The binder in this exercise, a nanobody, covered a patch of strands and adjoining loops on an elongation factor EFTu/EF1A C-terminal domain-containing protein from an unclassified Pseudomonas. Leucine, valine and proline side chains made up much of that surface, with glutamates and other polar residues around them. All structures and binding changes described here came from computation, and none was measured in the lab.

Target sequence: MTTVEAEVTFLAPEQGGRQLGPLLDNQRYRPHLRVPPDPSMLGVEFVAGPEGQSPFGVPVLATIRFVYEPDVSYAALRSGCRFEILEGARMVGYGTVVQRGET

Starting nanobody: EVQLVESGGGQVETGGSLRLSCQASGSLAEFDLAAWFRQRPGKEREFVATISNDGSVTTYGSSVKGRFTISRDNAKSTVYLQMNSLKPEDTAVYYCYASKGFDISWGQGTQVTVSS

Backbone model:
């Protein structure tokens, strides 16, 4: 399973984000990533990150797993790639890939 | 342009301790996030520890949790990695990573060798 290490920042509720920061370390948070201008929504799972509710407006480091390989291409998510974090049509955060690994 | 300089690597016996330092300069002197990664022989570079700009959020890789401590001294633009209870499996080149906004950088790496 392919993973990336990424910096991620979650939007505050007043910016249209979540009411509570997601838990990133319990393998239950499965949003989509989008790499503008490509409209494709890339299903992912967060598998590691800070303990407890993620802060708003503060970058944290997270580990993200690509869920739908090989049927969905994640090739755009390489080191330095900037991406949006979506829940449905709602942008709840953004990030940058730090490095790409294989597990 | 080199904005991150690691130091403190070296050779140490199993069970020993080392403290790594990473000095940030230029646009990264007031970094938003810093982290340590390492590359063990024959392995890909892996996450070790990260710390937020105010120090309130720290995260550790499972293999080092409880043994390593990341900290920062913002007055010196420095991030530290205190490594205790070292094992031969901790032998690696350790890299500092830091970012501020869109400015990101990696250090050149410092070698840590843990002898049995």
């Amino acid at each position: 399973m392919t993973t990336v290490e990424a910096e991620v920042t979650f939007l505050a509720p007043e910016q249209g984000g979540r009411q509570l920061g997601p838990l990133l370390d319990n393998q239950r948070y499965r949003p989509h990533l989008r790499v503008p201008p490509d409209p494709s929504m890339l299903g992912v799972e967060f598998v590691a990150g800070p303990e407890g509710q993620s802060p708003f407006g503060v970058p944290v480091l997270a580990t993200i797993r690509f869920v739908y390989e090989p049927d969905v291409s994640y090739a755009a998510l390489r080191s330095g790639c900037r991406f949006e974090i979506l829940e449905g049509a709602r942008m709840v955060g953004y990030g940058t890939v730090v490095q790409r690994g294989e597990t | 342009e080199v904005q991150l300089v690691e130091s403190g690597g070296g050779q140490v016996e199993t069970g020993g301790s080392l403290r790594l330092s990473c000095q940030a300069s230029g646009s990264l002197a007031e970094f938003d996030l810093a982290a340590w990664f390492r590359q063990r022989p024959g392995k890909e570079r892996e996450f070790v520890a990260t710390i937020s700009n105010d120090g309130s959020v720290t995260t550790y890789g499972s293999s080092v949790k409880g043994r390593f401590t990341i900290s920062r001294d913002n007055a010196k633009s420095t991030v530290y990695l205190q490594m205790n209870s070292l094992k031969p499996e901790d032998t690696a080149v350790y890299y500092c990573y830091a970012s501020k906004g869109f400015d990101i950088s990696w250090g050149q790496g410092t070698q840590v060798t843990v002898s049995s």

Residues are numbered sequentially along each chain, without an antibody numbering scheme. In the starting model, the nanobody's framework lay against target E5, E51, L61, V98 and Q99. CDR1 met target P59 and V60, CDR2 met P50 and L61, and CDR3 met E7, R82 and V98. Each round changed the nanobody and compared the variant with the incumbent, the best design up to that point.

## Round 1: S99G

S99G removed a CDR3 hydroxyl that hydrogen-bonded to target E7. Predicted affinity fell sharply, and the variant could not be placed reliably on the target. Glycine has no side chain to offer the carboxylate and also loosens the backbone, and either effect may have contributed.

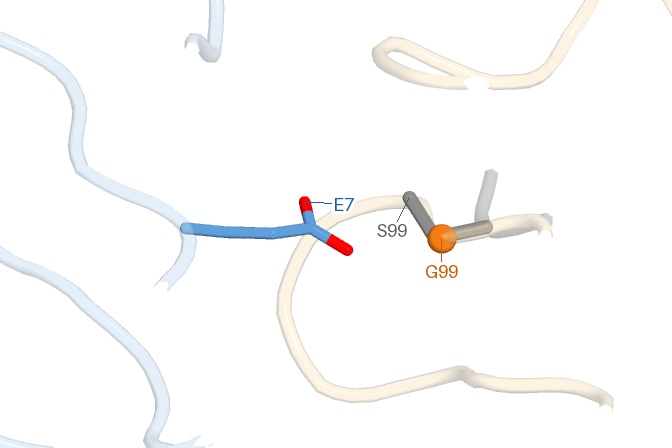
S99G is shown near target E7 with the variant laid onto the earlier pose, the old side chain in gray, the new residue in orange and the target in blue. Dashes in these pictures mark polar contacts in a single prediction; a bond that most other predictions lack is treated as absent in the text.

## Round 2: Y97R

Y97R replaced a CDR3 tyrosine that hydrogen-bonded to target E7 and rested against both E7 and V98. This variant also had much lower predicted affinity, and its binding mode was uncertain. Arginine can pair with glutamate, but its flexible, charged side chain was probably a poor substitute for a rigid ring beside a valine.

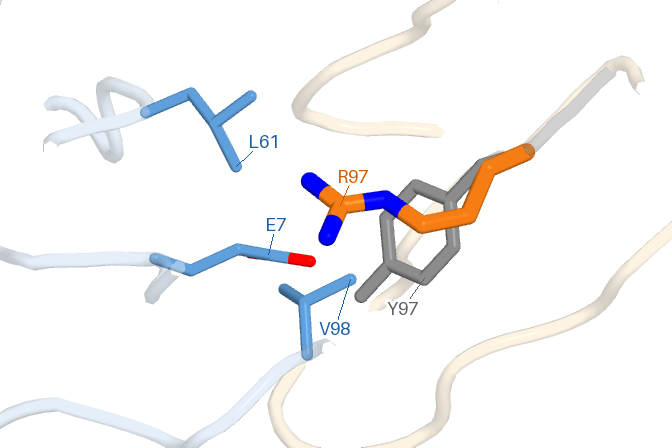
Y97R is overlaid on the earlier pose with target E7, L61 and V98.

## Round 3: E30R

E30R reversed the charge of a CDR1 residue that had no lasting contact with the target. Predicted affinity rose substantially, and the variant became the incumbent. R30 made no stable contact either, and binder L33 lost its packing against target P59, so contacts did not explain the gain. A more positive binder may have suited this acidic target, or the loop's preferred shape may have shifted.

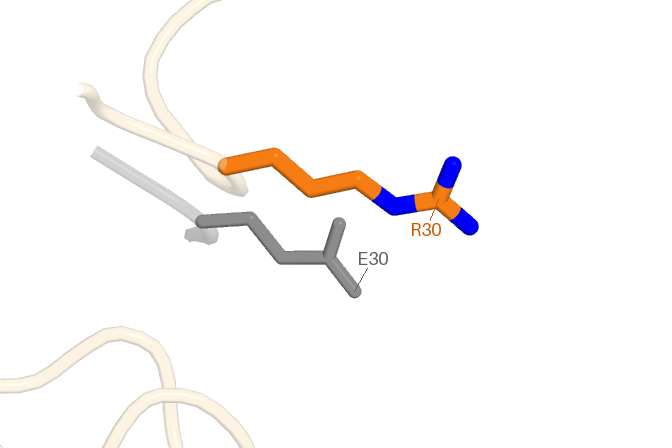
E30R is shown with no target residue close enough to draw.

## Round 4: K100R

K100R exchanged one positive side chain for another at a CDR3 position that did not consistently reach the target. Predicted affinity was essentially unchanged, and the incumbent stayed. The arginine found no partner, so a swap that preserved charge presumably had little to act on.

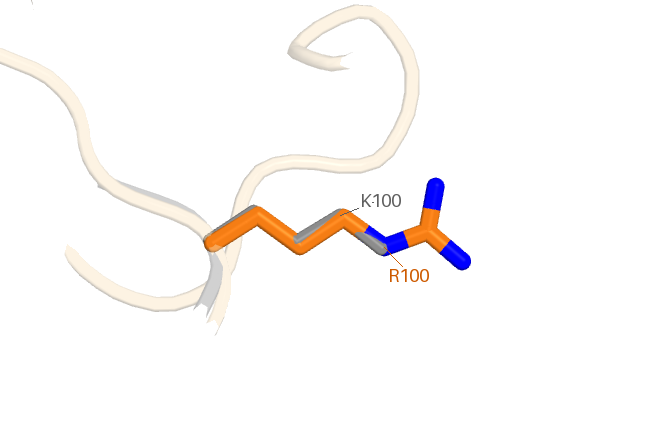
K100R appears without any target residue in range.

## Round 5: T50I

Binder T50, in CDR2, sat against target L61, and T50I made it larger and wholly nonpolar. The result was a steep drop in predicted affinity, with no dependable model of the complex. Although isoleucine looks a natural partner for leucine, the position may have needed threonine's small size or its hydroxyl.

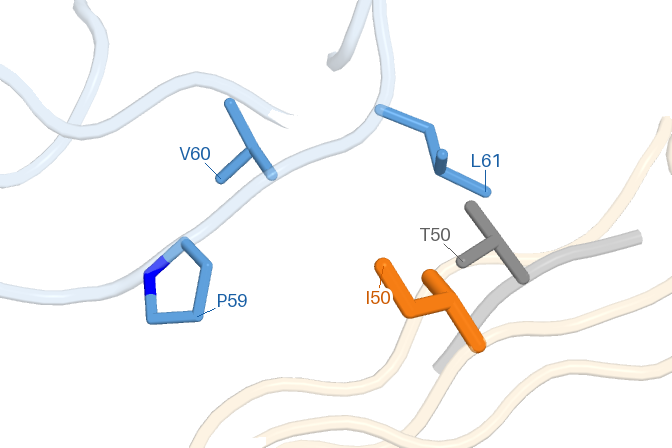
T50I is shown with target P59, V60 and L61.

## Round 6: S52N

S52N altered a CDR2 serine that only grazed target V58 and P59. Predicted affinity stayed about level, and the substitution was not kept. The asparagine brushed the same residues just as lightly, suggesting that an amide had little to gain there. Elsewhere, binder L33 regained target P59, while binder F102 lost a contact it had been making with target Y94.

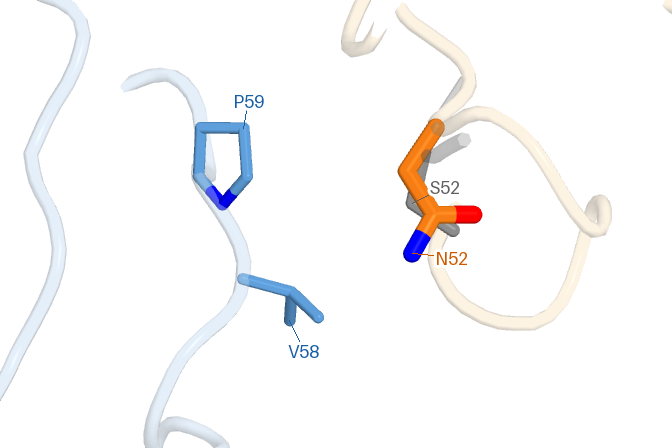
S52N is shown beside target V58 and P59.

## Round 7: S56A/V57I

S56A/V57I changed neighboring CDR2 residues: the serine had no persistent target contact, and the valine leaned on target P50. The pair gave higher predicted affinity and joined E30R in the incumbent. A56 stayed clear of the target, whereas I57 kept P50 and also reached target P55. Extra nonpolar contact with proline rings is a plausible reason, but neither substitution was tested alone, so the credit belongs to the pair.

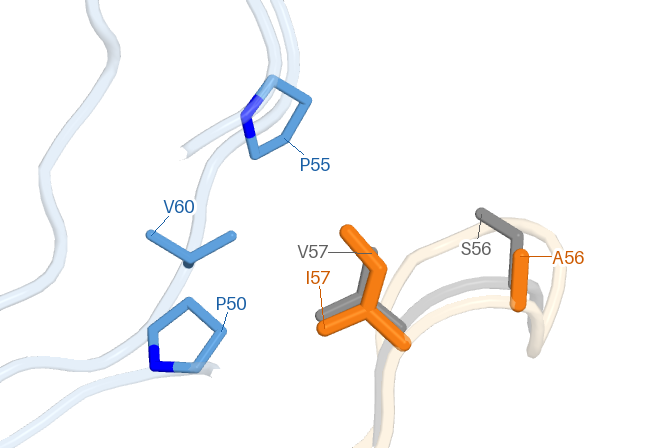
S56A/V57I is shown with target P50, P55 and V60.

## Round 8: T50N/S52M

T50N/S52M replaced both the threonine against target L61 and the serine that skimmed target V58. Predicted affinity was far below the incumbent's, and no trustworthy placement emerged. Both new side chains were larger and may have crowded this part of CDR2, though the round could not separate their effects.

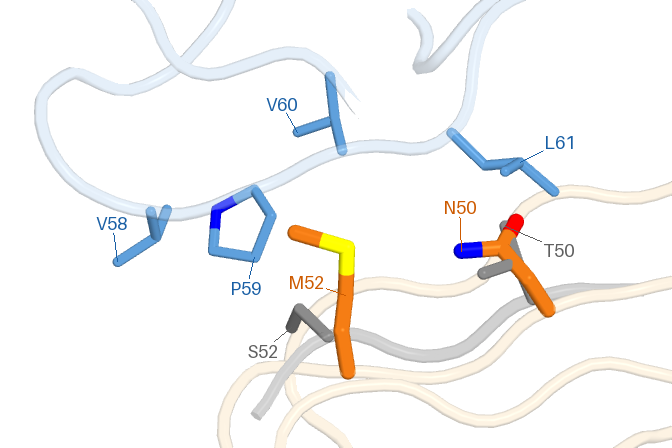
T50N/S52M is shown with target V58, P59, V60 and L61.

## Round 9: K100R

K100R was tried again, now in the design carrying S56A/V57I, where the lysine still had no regular target partner. There was no appreciable change in predicted affinity, so lysine remained. Arginine again stayed out of the interface, which suggested that the two residues were interchangeable here.

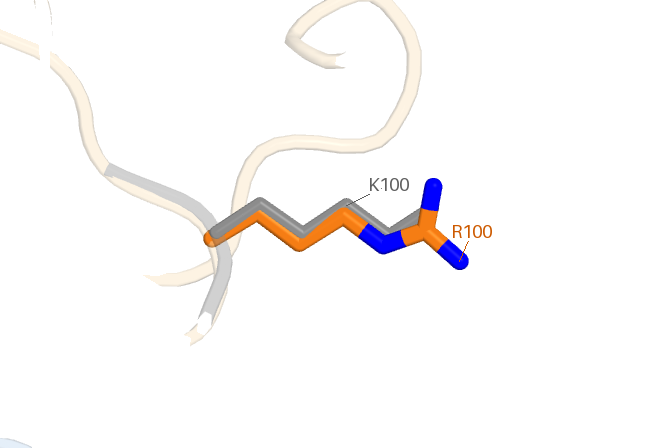
K100R is shown with no target residue near enough to include.

## Round 10: T50W

T50W put the largest aromatic side chain in place of the threonine touching target L61. Predicted affinity dropped by a wide margin. The tryptophan reached target P50 and V60 as well as L61, and binder L33 picked up target P59, but binder I57 lost target P50. The bulky ring probably intruded on its neighbor's space, a reminder that wider contact need not mean a better fit.

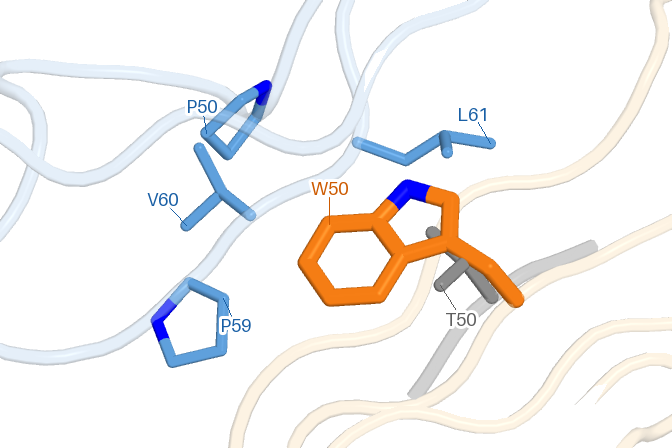
T50W is shown among target P50, P59, V60 and L61.

## Round 11: Y97V/F102T

Y97V/F102T exchanged two CDR3 rings for small, branched side chains. The tyrosine had engaged target E7 and V98, and the phenylalanine had lain against target R82. A large loss of predicted affinity followed, and the complex could not be modelled with confidence. Valine cannot hydrogen-bond through its side chain, and threonine offers arginine no flat face, so either change could have been responsible.

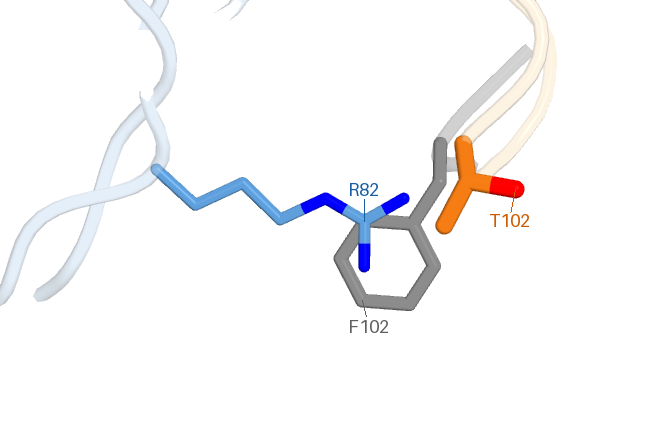
F102T is overlaid on the earlier pose beside target R82.

## Round 12: T50I

T50I was repeated in the current incumbent, whose threonine still contacted target L61. Once more predicted affinity was much lower and the binder's position was unresolved. The nearby S56A/V57I changes had evidently not made isoleucine acceptable.

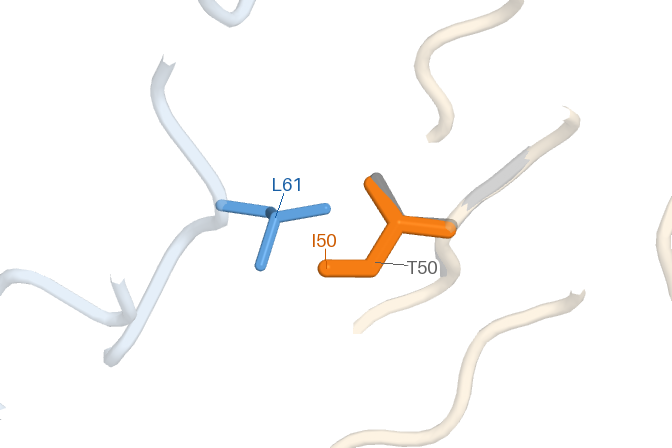
T50I is superposed on the earlier pose next to target L61.

## Round 13: I104G

I104G removed a CDR3 side chain that made only glancing contact with target E7. Predicted affinity improved, and this substitution was carried forward with the earlier three. The glycine had no sustained target contact, so no new interaction at that position accounted for the gain. Taking a greasy group away from the carboxylate may have helped, as might extra freedom in the loop.

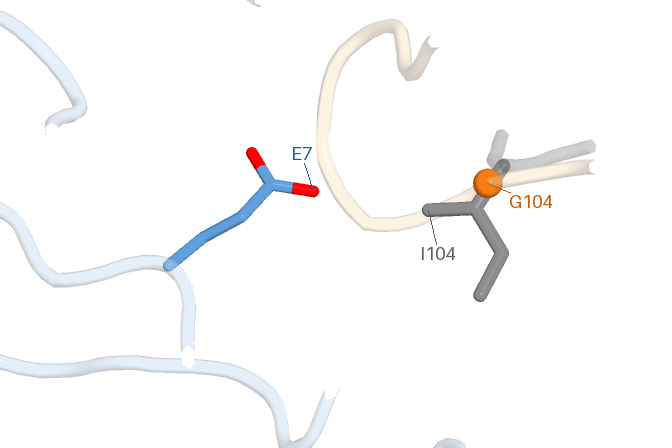
I104G is shown near target E7.

## Round 14: L33I

L33I moved the branch point of a CDR1 side chain that by then nestled against target E7, V60 and L61. Predicted affinity was lower, and leucine was retained. Isoleucine touched the same residues, leaving the decline unexplained by contacts alone. Branching closer to the backbone may have made the fit less comfortable.

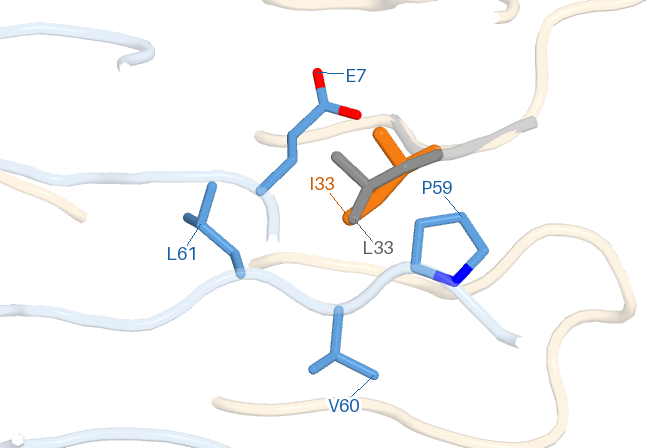
L33I is shown with target E7, P59, V60 and L61.

## Round 15: Y97K

Y97K offered a lysine in place of the tyrosine that bonded to target E7 and covered target V98. The variant had far lower predicted affinity and no well-defined binding mode. As with arginine, an opposite charge near E7 apparently could not replace the ring and its precisely held hydroxyl.

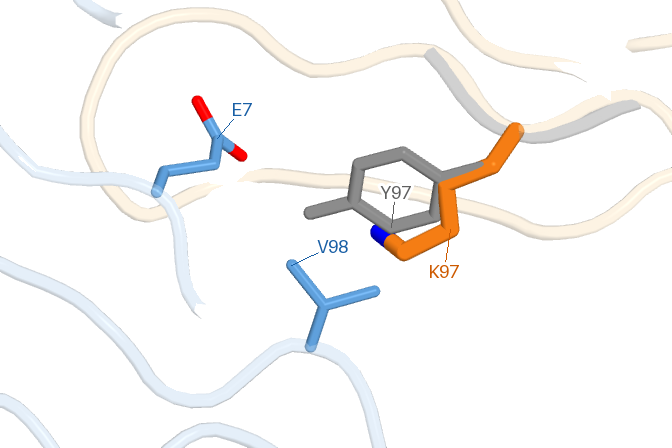
Y97K is overlaid on the earlier pose with target E7 and V98.

## Round 16: T50N

T50N, this time alone, swapped the threonine beside target L61 for another polar residue. Predicted affinity fell heavily, showing that this substitution could do harm without S52M. Asparagine still contacted L61, and binder L33 gained target P59, so the contacts gave no clear cause. Since nonpolar, aromatic and polar replacements had all fared badly, and all were larger, threonine's compact shape was probably what mattered.

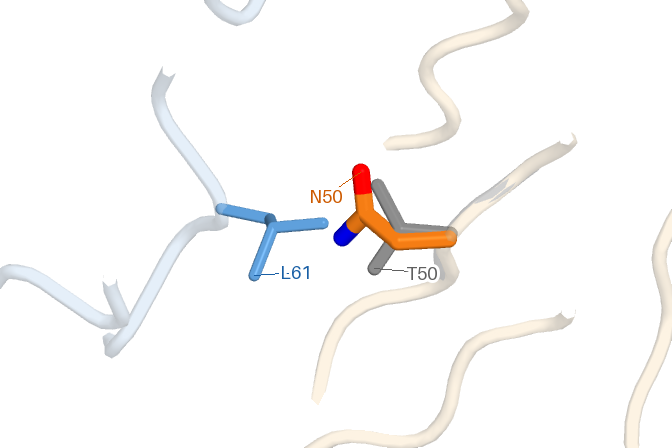
T50N is shown against target L61.

## Round 17: Y97T

Y97T kept a hydroxyl but removed the ring of the tyrosine contacting target E7 and V98. Predicted affinity was greatly reduced, and the modelled placement was unreliable. Threonine was probably too short to deliver its hydroxyl to E7 or to cover V98.

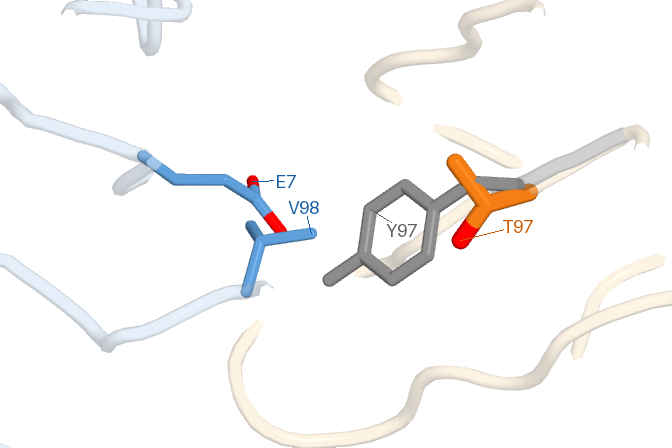
Y97T is superposed on the earlier pose with target E7 and V98.

## Round 18: T50I/Y97W

T50I/Y97W changed both the threonine at target L61 and the tyrosine at target E7 and V98. The combination lowered predicted affinity severely and yielded no convincing complex. Tryptophan is aromatic but bulkier, with its hydrogen-bond donor in a different place. T50I had been very damaging alone, however, so this round said little about Y97W itself.

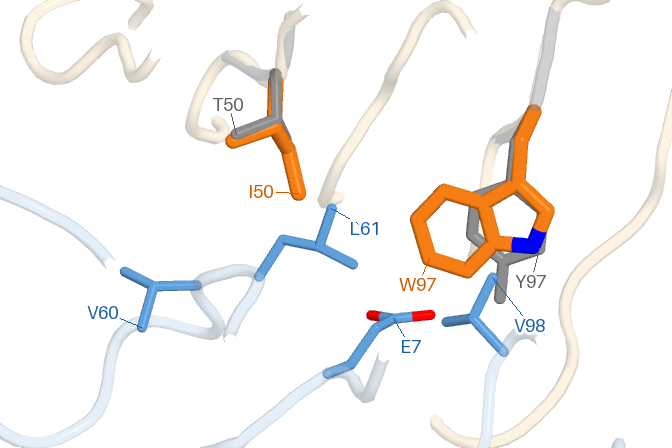
T50I/Y97W is overlaid on the earlier pose with target E7, V60, L61 and V98.

## The resulting design

The best design overall carried E30R/S56A/V57I/I104G. Its predicted affinity was much higher than that of the starting nanobody, and its interface was modelled with confidence.

Final nanobody: EVQLVESGGGQVETGGSLRLSCQASGSLARFDLAAWFRQRPGKEREFVATISNDGAITTYGSSVKGRFTISRDNAKSTVYLQMNSLKPEDTAVYYCYASKGFDGSWGQGTQVTVSS

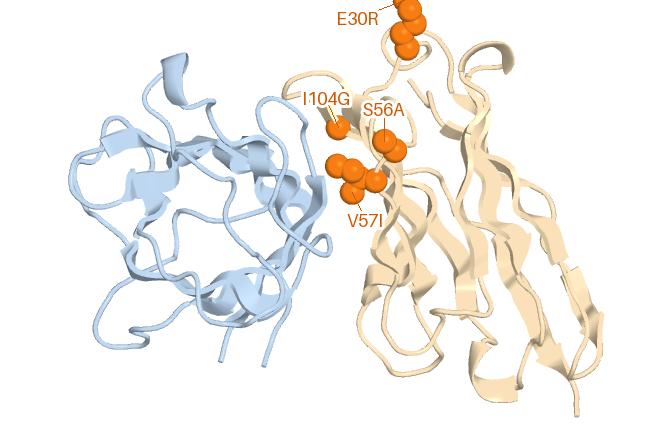
The whole final complex is shown with the target in pale blue, the binder in pale orange and the side chains that differ from the start as orange spheres.

## What this target wants from a binder

The predictions favored meeting target E7 with neutral hydroxyls, from a tyrosine at binder position 97 that also covered target V98 and from a serine at 99. Around target V60 and L61 they favored exact shapes, with leucine at binder 33 and a compact threonine at 50. Isoleucine at 57, introduced together with alanine at 56, spanned target P50 and P55. Away from the close contacts, arginine at 30 and glycine at 104 were preferred, for less certain reasons.

Other binder residues completed the modelled interface, though none was varied alone. The rings of F37, F47 and W106 collectively covered target E5, L61, V98 and Q99, and that of F102 lay against target R82 and Y94. Binder R45 hydrogen-bonded to target Q99, binder E44 to the backbone of target E102, and binder K65 formed a salt bridge with target E51.

The predictions argued against enlarging binder position 50, putting a positive or short side chain at 97, stripping the serine from 99, or using isoleucine at 33. They favored preserving the residues that faced target E7 and L61 most closely and seeking gains at the edges of the interface.